Nineteen variants of a minibinder, one at a time

The target is an HTH cro/C1-type domain-containing protein from Adlercreutzia.
Target sequence: MKSRRLALWRSPRLMSSEVSRALASSGMSREEAASKLGVSVSYLNRVAAGTKQPSEELERALVAAFGADPRAFARWEPAEVGSMVRVARAELGITAKYLSELTGVSRREICHIEKGRLTPTRASLSRLSSALVAIADEKGLVCESSRDLAAIEHANRIYGRQA
Starting minibinder: MSGREEFRREVEVDGLEIEAYALYFKDDKTVYFVLFNENNRLLGIIETTAKSEEDLDEVLREAIRENYEEIKKQ

This is the structural model for those sequences.
């Protein structure tokens, strides 16, 4: 059997909101939390601010000691997601304007997503991936990028059930 | 995808406990498996093929074994 893995990336910005939430929920000061985690306050503050990616060891400690959601630490890079949208649009021969009209996601947001400047919201990802798959089906085309986006959207929906 | 039965499995492969979900495209028999470990950490997404939905359980185990070293590293 021949299989393909979709690449995983970790984005410090995408992880920082969950780190901040978990730390805030503890009621501890950043100094107390850093001491408990065995890291410097400066490092922890940078991780919570999204300017530094946590080590795997810190991720596990945040999950175990602070109840952080482990699924938040397995995020796709905005550039990777954006490339999938841009490549799918090109393969299907559609404009950002047409995709915007079909999905209700603004042309500006699609542009920012494609350039990797913005991580789509769950709603935008759902609308974009569904539309791209549907267009591929309508045209009788197999579009790998549209399906990759659908798989990522599926993973994000599964995350949502744990909330 | 409203109203479709969701593929969800808990499997154990060589000591790894994996929770798997599937997205199957019947037209060309492409399947994506979304894999989580016992601590709800995303291990990866694997794309492969399956002849039918009835084959998904066998194909899932094969996909995990083929990618075992990379999955284990996550």
């Amino acid at each position: 059997m021949k299989s393909r893995r979709l690449a995983l990336w970790r984005s410090p910005r995408l992880m920082s909101s969950e780190v901040s939430r978990a730390l805030a929920s503890s009621g501890m000061s950043r100094e107390e939390a850093a001491s408990k985690l065995g890291v410097s306050v400066s490092y922890l503050n940078r991780v919570a601010a999204g300017t530094k990616q946590p080590s795997e060891e810190l991720e596990r400690a945040l999950v175990a000691a602070f109840g952080a959601d482990p699924r938040a630490f397995a995020r796709w890079e905005p550039a990777e997601v954006g490339s999938m949208v841009r490549v799918a649009r090109a393969e299907l021969g559609i404009t950002a304007k047409y995709l915007s009209e079909l999905t209700g996601v603004s042309r500006r947001e699609i542009c920012h997503i494609e350039k990797g400047r913005l991580t789509p919201t769950r709603a935008s990802l759902s609308r974009l991936s569904s539309a791209l798959v549907a267009i591929a089906d309508e045209k009788g085309l197999v579009c790998e990028s549209s399906r990759d986006l659908a798989a990522i959207e599926h993973a994000n929906r599964i995350y949502g059930r744990q909330a | 995808m409203s109203g479709r039965e969701e593929f969800r499995r808990e499997v154990e492969v060589d000591g790894l406990e994996i929770e798997a979900y599937a997205l199957y495209f019947k037209d060309d028999k492409t399947v994506y498996f979304v894999l989580f470990n016992e601590n709800n950490r995303l291990l990866g997404i694997i794309e492969t093929t399956a002849k039918s939905e009835e084959d998904l359980d066998e194909v899932l185990r094969e996909a995990i074994r083929e990618n075992y070293e990379e999955i284990k590293k996550q």
Every structure and every verdict on binding in this talk was computed from modelled interfaces; none of it was measured at the bench.

1. Variant 1 carried Glu38Lys + Asn40Met, and it was favored by the calculation over the starting design, so both mutations were carried forward as the running best. The two residues sat in the loop between the binder's strands 3 and 4, and neither had held a lasting contact with the target. Lys38 still held none, but Met40 settled against the target's Gln162. Elsewhere, the binder's Leu42 gained contact with the target's Leu8, while Asp27 lost its salt bridge with the target's Arg147. A likely reason is that methionine offered a larger, greasier surface than asparagine, though the pair was never split.

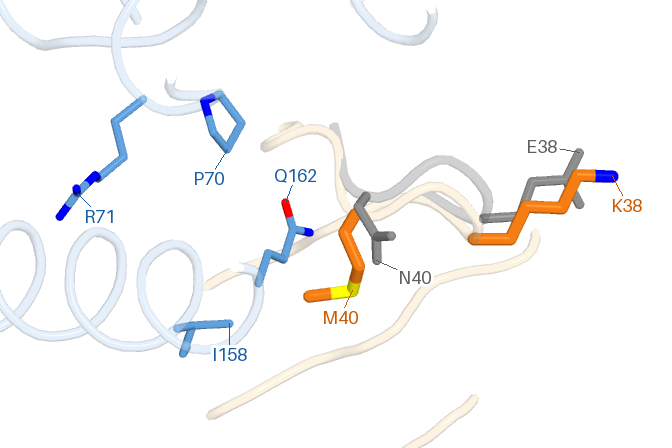
Close-up of Asn40Met and Glu38Lys near the target's Pro70, Arg71, Ile158 and Gln162, with the old side chains gray, the new ones orange and the target's residues blue. These views use one predicted model apiece and draw its polar contacts as dashes; the description keeps to bonds found in a majority of the models.

2. Variant 2 put Phe36Asn + Glu66Arg onto the running best, and it was strongly disfavored by the calculation; both mutations were dropped. Phe36, on strand 3, had rested against the target's Ile158 and Tyr159. Glu66, on the binder's helix, had hydrogen bonded to the target's Ser3. The model could not place this variant reliably, so there were no new contacts to read. Trading an aromatic ring for a small polar group probably cost hydrophobic contact at position 36, but the share owed to Glu66Arg is unknown.

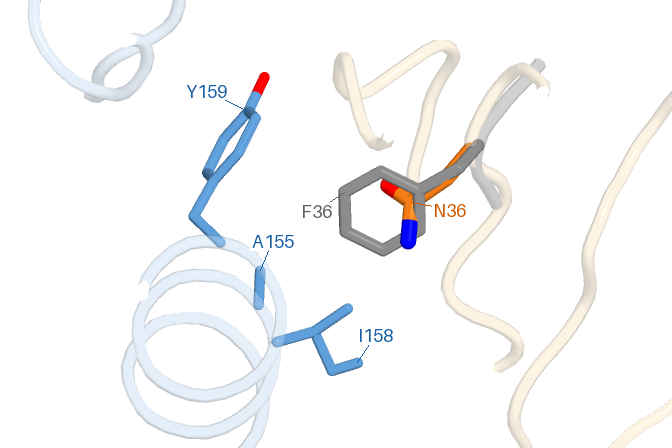
Close-up of Phe36Asn, the variant laid onto the earlier design's pose, with the target's Ala155, Ile158 and Tyr159.

3. Variant 3 was Phe25Gln + Leu43Arg, and the calculation strongly disfavored it, leaving the running best unchanged. Phe25, on strand 2, had lain against the target's Arg147, while Leu43, at strand 4, had made only slight contact with the target's Leu8. Once again the modelled complex was too uncertain to give trustworthy new contacts. The loss of an aromatic face beside Arg147 may have mattered, since glutamine is smaller and polar. The new charge at position 43 could equally have contributed.

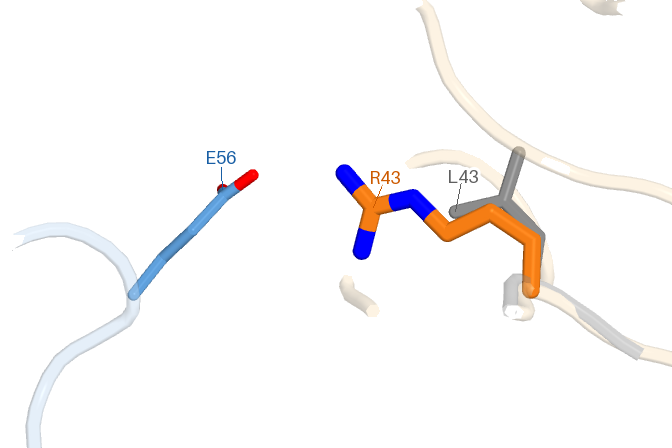
Close-up of Leu43Arg, the variant laid onto the earlier design's pose, with the target's Glu56.

4. Variant 4 combined Met1His + Glu6Tyr. It was disfavored by the calculation, and neither mutation was kept. In the running best, Met1 had no lasting contact and Glu6, on strand 1, only brushed the target's Arg161. His1 made slight contact with the target's Asp137; Tyr6 made nothing that lasted. Asp27 regained its salt bridge with the target's Arg147, but Tyr32 lost a hydrogen bond to the target's Arg4, and Ile45 came away from the target's Trp76. One plausible factor is charge, because tyrosine cannot offer Arg161 the negative group that glutamate did.

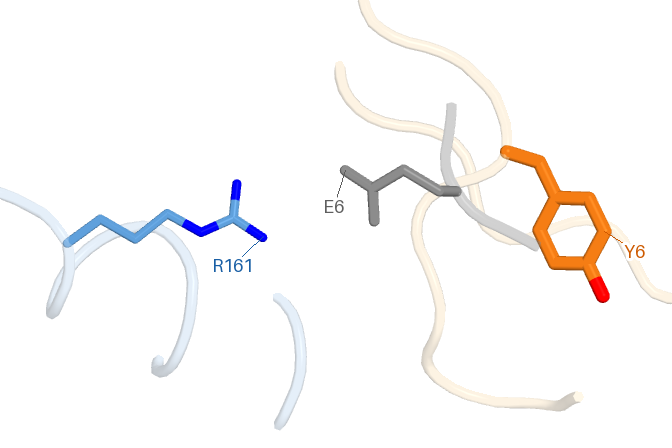
Close-up of Glu6Tyr with the target's Arg161.

5. Variant 5 brought in Ser2Asn + Ala63Gly, a pair disfavored by the calculation and not carried forward. Neither original residue had touched the target steadily. Asn2, in the opening loop, still did not, and Gly63, on the helix, only grazed the target's Met1 and Ser3. The larger changes lay elsewhere: Leu23 lost contact with the target's Ala151 and His154, Tyr32 lost its hydrogen bond to the target's Arg4, and Glu47 ended up near the target's Glu144, negative beside negative. The contacts at the two mutated positions do not explain the result.

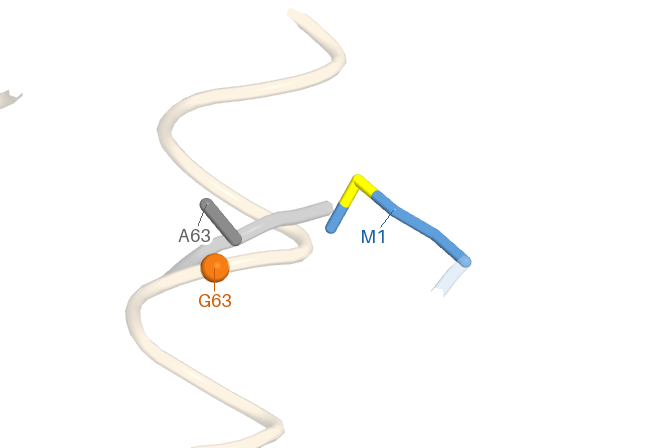
Close-up of Ala63Gly with the target's Met1.

6. Variant 6 joined Glu6Gln + Phe25Gln on the running best, and the verdict was strongly disfavored. Both were set aside. Before the change, Glu6 lightly touched the target's Arg161 and Phe25 lay against the target's Arg147. No dependable placement came out of the model afterwards. This was the second pairing to include Phe25Gln, and both fared badly, which fits the idea that position 25 needs its aromatic bulk. It is not proof, because a different partner mutation was present each time.

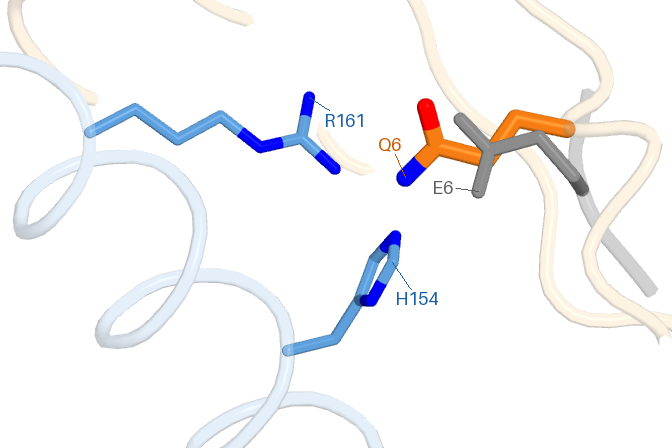
Close-up of Glu6Gln, the variant laid onto the earlier design's pose, with the target's His154 and Arg161.

7. Variant 7 tested Met40Asn + Glu47Arg, which the calculation strongly disfavored, so Met40 and Glu47 stayed. Glu47, on strand 4, had formed a salt bridge with the target's Arg4 as well as a backbone-to-backbone hydrogen bond with it. Arg47 lost both, turning instead to the target's Glu144 and Asp148 and touching Ala7, and the whole binder moved. Asn40 kept only light contact with the target's Tyr159 and Gln162. The likeliest trouble is charge: an arginine at position 47 would repel Arg4, where glutamate had attracted it. Undoing Met40 at the same time blurs the lesson.

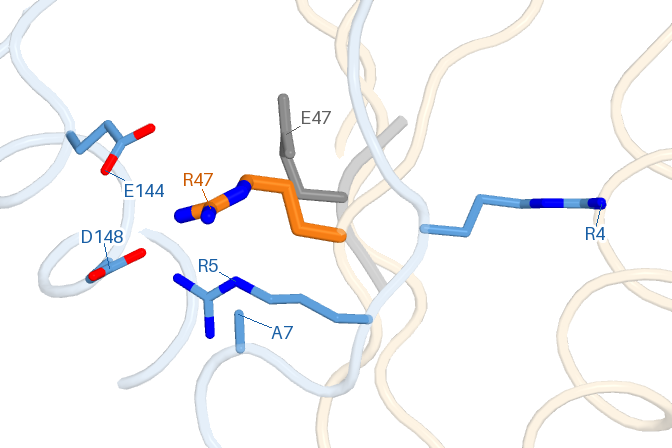
Close-up of Glu47Arg with the target's Arg4, Arg5, Ala7, Glu144 and Asp148.

8. Variant 8 paired Thr48Tyr + Glu62Leu. The calculation strongly disfavored the pair, and the running best stood. Thr48, on strand 4, had touched the target's Ser3 and hydrogen bonded through its side chain to the backbone of the target's Lys2. Tyr48 kept neither contact. On the helix, Leu62 still rested on the target's Met1, as Glu62 had. Nearby, Glu66 and Asn67 lost their hydrogen bonds to Ser3, although Ile46 and Glu70 gained contact with the target's Trp9. Tyrosine was perhaps too large for the space that threonine had filled.

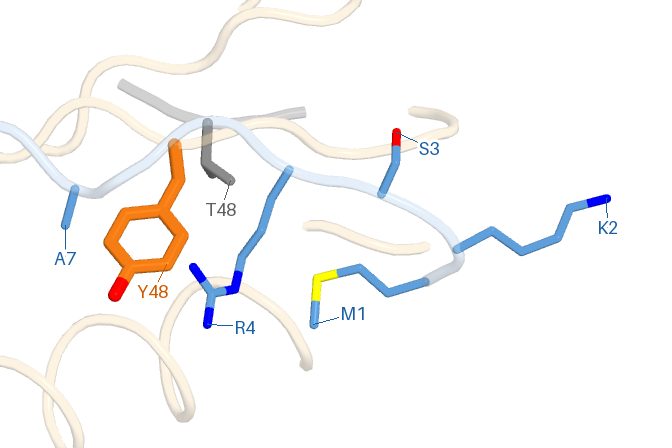
Close-up of Thr48Tyr with the target's Met1, Lys2, Ser3, Arg4 and Ala7.

9. Variant 9 carried Ser2Lys + Arg41Thr, and here the calculation was indifferent, ranking it level with the running best, which was left as it was. Position 2 had no lasting contact before or after. Arg41, in the loop before strand 4, had formed a salt bridge with the target's Glu59 and touched Glu56, yet it also sat near the target's Arg10, positive beside positive. Thr41 gave all of that up. Attraction and repulsion may have roughly cancelled, so that removing the charge changed little.

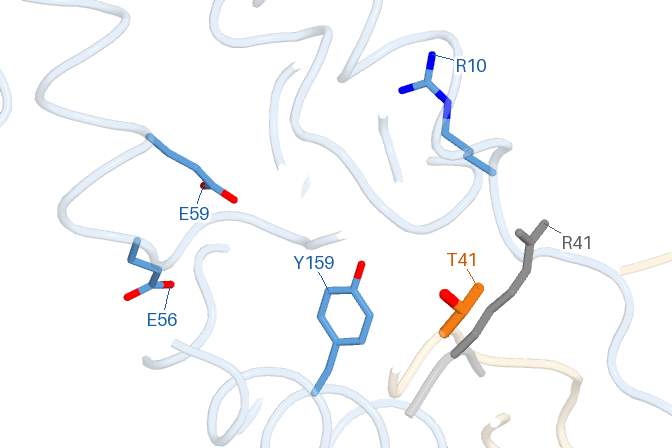
Close-up of Arg41Thr with the target's Arg10, Glu56, Glu59 and Tyr159.

10. Variant 10 made two changes on strand 3, Tyr32Trp + Phe36Met, and was strongly disfavored by the calculation. Neither was retained. Tyr32 had been a hub, hydrogen bonding to the target's Arg4 and Asp148 while resting against Leu6, Arg147, Asp148 and Ala151. Phe36 had covered the target's Ile158 and Tyr159. The variant had no reliable modelled position, so its contacts are unknown. Tryptophan is bulkier than tyrosine and lacks its hydroxyl, which may have upset a crowded, partly polar site; the part played by methionine cannot be separated.

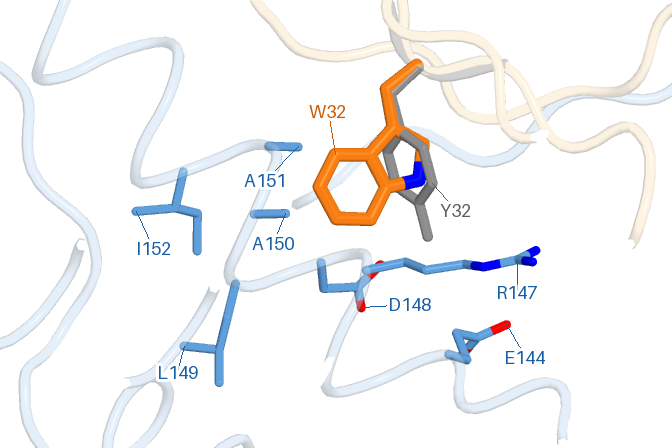
Close-up of Tyr32Trp, the variant laid onto the earlier design's pose, with the target's Glu144, Arg147, Asp148, Leu149, Ala150, Ala151 and Ile152.

11. Variant 11 introduced Asp28Gly + Val34Pro, and it too was strongly disfavored, so the running best kept Asp28 and Val34. Asp28, in the loop between strands 2 and 3, had formed a salt bridge with the target's Arg147; Gly28 touched nothing steadily. On strand 3, Pro34 held on to the target's Ala155 and even added His154, but the binder shifted as a whole and Tyr32 lost its hydrogen bond to the target's Arg4. Losing the negative charge opposite Arg147 probably hurt, although the proline may have done as much.

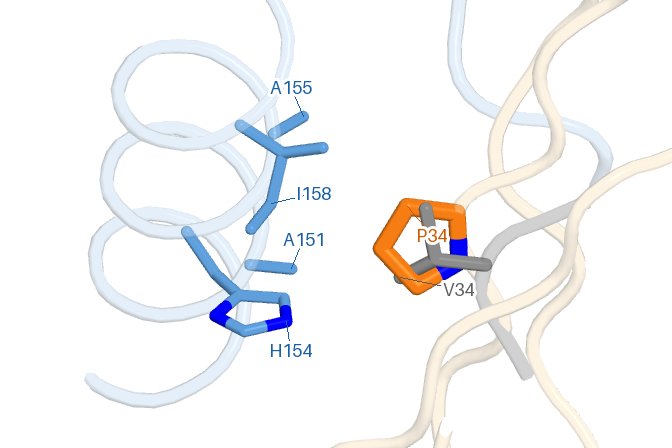
Close-up of Val34Pro with the target's Ala151, His154, Ala155 and Ile158.

12. Variant 12 tried Glu47Leu + Glu62Arg and was disfavored by the calculation; both glutamates remained. Leu47 kept the backbone hydrogen bond to the target's Arg4 but not the salt bridge. Arg62, on the helix, no longer rested on the target's Met1. Asp27 and Thr30 picked up polar contacts with the target's Arg147, while Tyr32 lost its hydrogen bond to Arg4. A reasonable inference is that leucine, being nonpolar, had nothing to offer Arg4's charge, though Glu62Arg may share the blame.

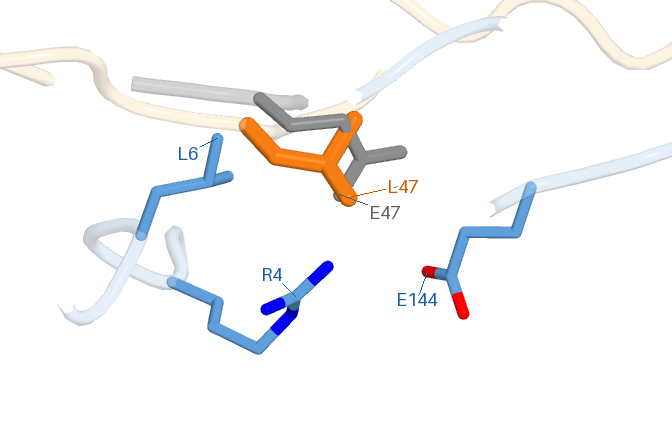
Close-up of Glu47Leu with the target's Arg4, Leu6 and Glu144.

13. Variant 13 was Tyr21Pro + Ile45Lys, and the calculation strongly disfavored it, so nothing was carried forward. Ile45, on strand 4, had nestled among the target's Leu6, Trp76, Ala151 and Ile152, with a backbone hydrogen bond to Leu6. Lys45 reached a different set, Trp9 and Asp148, with a salt bridge to the latter, and its backbone paired with Ala7 instead. On strand 2, Pro21 still touched the target's Ile158 and added Ala155 and Tyr159. The binder had moved. Placing a charge in a largely hydrophobic pocket was probably costly, but the proline's effect was not isolated.

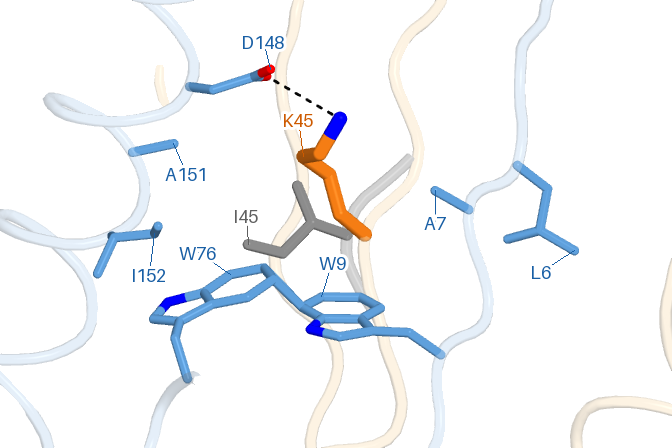
Close-up of Ile45Lys with the target's Leu6, Ala7, Trp9, Trp76, Asp148, Ala151 and Ile152.

14. Variant 14 combined Phe25Trp + Glu47Gln. It was favored by the calculation, and both mutations were carried forward into a new running best. Trp25 stayed against the target's Arg147, as Phe25 had, and added a hydrogen bond to the target's Asp137. Gln47 kept the backbone hydrogen bond to the target's Arg4 and exchanged the salt bridge for a second hydrogen bond. Tyr21 gained contact with the target's His154, and Thr30 with Arg147, while Leu23 left Ala150. Tryptophan's larger, aromatic and partly polar side chain may have helped, but no variant tested either mutation alone.

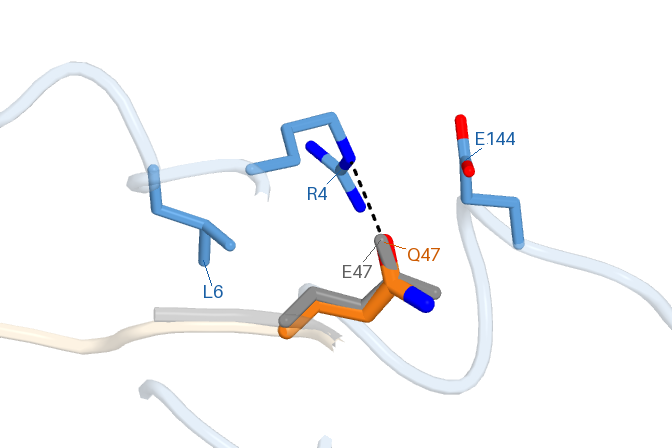
Close-up of Glu47Gln with the target's Arg4, Leu6 and Glu144.

15. Variant 15 placed Met1Glu + Leu42Arg on the new running best and was disfavored by the calculation, so neither stayed. Leu42, in the loop before strand 4, had rested on the target's Trp76 and Ala155. Arg42 let go of both, hydrogen bonded to the backbone of the target's Arg10, and sat close to Arg75. Glu1 only skimmed the target's Asp137, just as Met1 had. The binder shifted, and Trp25 lost its hydrogen bond to Asp137. Swapping a hydrophobic contact for a positive charge near Arg75 is a likely cause.

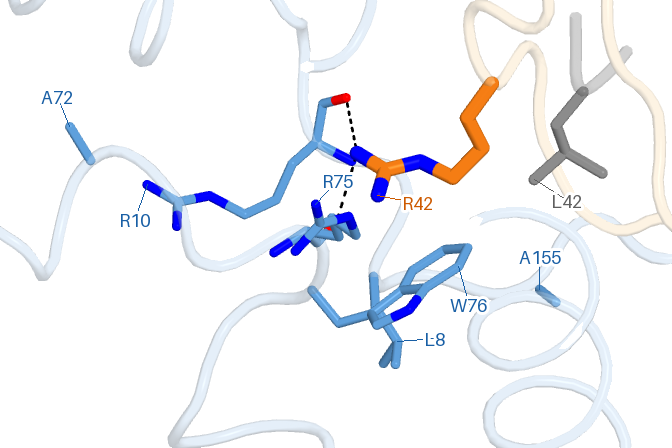
Close-up of Leu42Arg with the target's Leu8, Arg10, Ala72, Arg75, Trp76 and Ala155.

16. Variant 16 held Trp25Asp + Phe36Met, and the calculation strongly disfavored it. The running best kept both aromatic residues. Trp25 had touched the target's Arg147 and hydrogen bonded to Asp137; Phe36 had covered the target's Ala155, Ile158 and Tyr159. With no dependable placement of the variant, only these former contacts can be discussed. Both mutations removed an aromatic ring, and that shared loss is the simplest inference, without saying which ring counted for more.

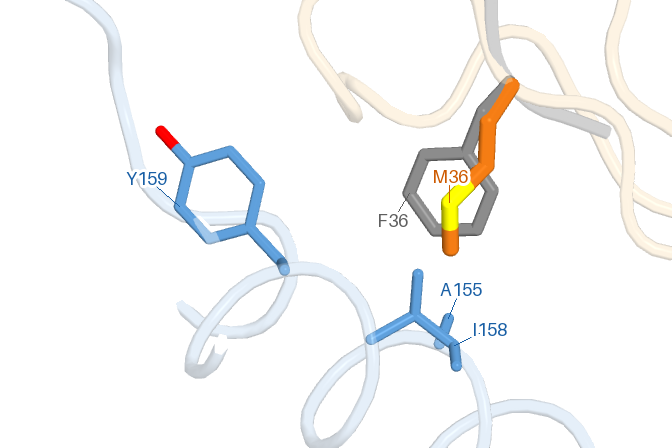
Close-up of Phe36Met, the variant laid onto the earlier design's pose, with the target's Ala155, Ile158 and Tyr159.

17. Variant 17 joined Asp28Trp + Gln47Asp, a combination strongly disfavored by the calculation and left behind. Asp28 had touched the target's Val142 and formed a salt bridge with Arg147. Gln47 had been hydrogen bonded to the target's Arg4 through both backbone and side chain. The modelled complex was again too uncertain to yield new contacts. As with glycine in variant 11, tryptophan took away the negative charge facing Arg147, which may be part of the cost; the change at position 47 clouds the reading.

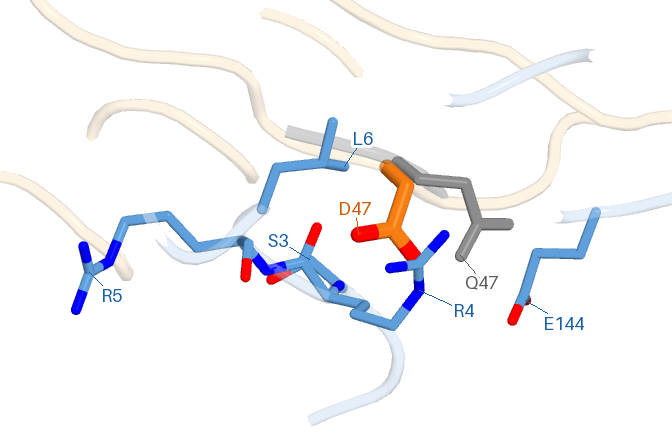
Close-up of Gln47Asp, the variant laid onto the earlier design's pose, with the target's Ser3, Arg4, Arg5, Leu6 and Glu144.

18. Variant 18 made Arg8Lys + Leu42Phe, and the calculation neither favored nor disfavored it; the running best was kept. Position 8, on strand 1, lacked a lasting contact with the target in either form. Phe42 stayed on the target's Ala155 and exchanged Trp76 for Trp9. Since one hydrophobic side chain replaced another, a near-even result is unsurprising.

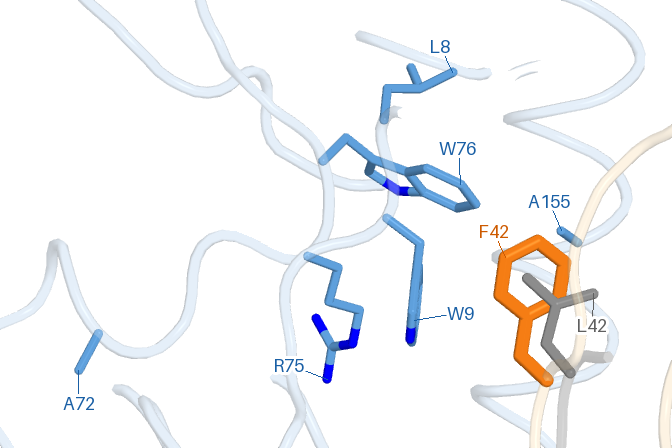
Close-up of Leu42Phe with the target's Leu8, Trp9, Ala72, Arg75, Trp76 and Ala155.

19. Variant 19 brought Trp25Gln + Thr48Gly and was strongly disfavored by the calculation, so both were discarded. Trp25 had given the target's Arg147 an aromatic neighbor and Asp137 a hydrogen bond, while Thr48 had touched the target's Ser3. The model found no reliable arrangement for the variant. Glutamine is polar but has no aromatic surface, which probably made it a poor substitute; glycine, with no side chain to reach Ser3, may have added to the loss.

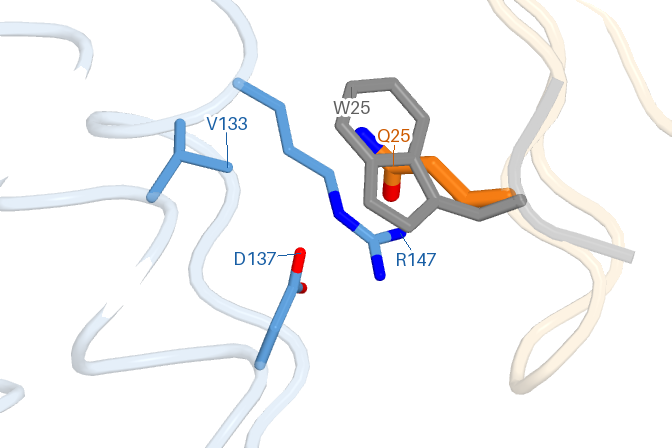
Close-up of Trp25Gln, the variant laid onto the earlier design's pose, with the target's Val133, Asp137 and Arg147.

The best design overall was therefore the one reached at variant 14, which differs from the start by Phe25Trp, Glu38Lys, Asn40Met and Glu47Gln.
Final minibinder: MSGREEFRREVEVDGLEIEAYALYWKDDKTVYFVLFNKNMRLLGIIQTTAKSEEDLDEVLREAIRENYEEIKKQ

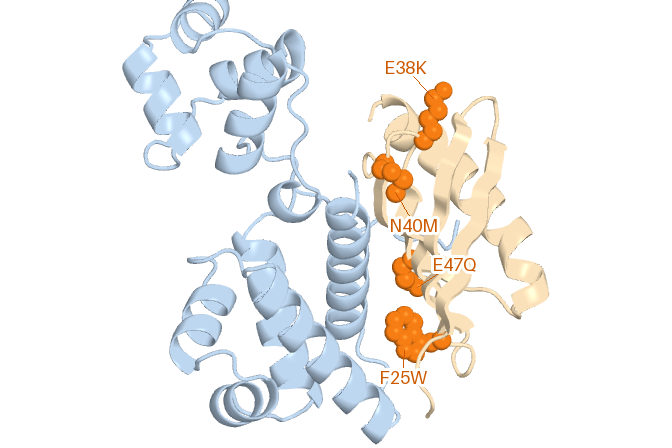
The whole final complex, with the target pale blue, the binder pale orange and the side chains that differ from the start shown as orange spheres.

So what does this target want from a binder? The predictions favor an aromatic residue at position 25, beside the target's Arg147 and Asp137: tryptophan came in with a favored pair, while every pair that put glutamine or aspartate there was strongly disfavored. They also favor keeping Tyr32 and Phe36 on strand 3, and a hydrophobic residue at position 45, against the target's Leu6, Trp76, Ala151 and Ile152. Position 42 accepted leucine or phenylalanine, but arginine came with a loss. Position 47 should suit the target's Arg4: glutamate served, glutamine arrived in a favored pair, and arginine, leucine and aspartate all appeared in disfavored ones. An acid at position 28 suits Arg147, and threonine at position 48 looks better than tyrosine or glycine. Methionine at position 40 is a reasonable choice near Gln162. Positions 2, 8 and 41 appear more forgiving, at least for the lysines and the threonine that came out even. What to avoid, on these predictions, is polar replacement of the aromatic residues, charge placed in the hydrophobic patch, and positive charge set against the target's arginines. All of these lessons keep one doubt: the mutations always came in pairs, so each position's own share remains an inference.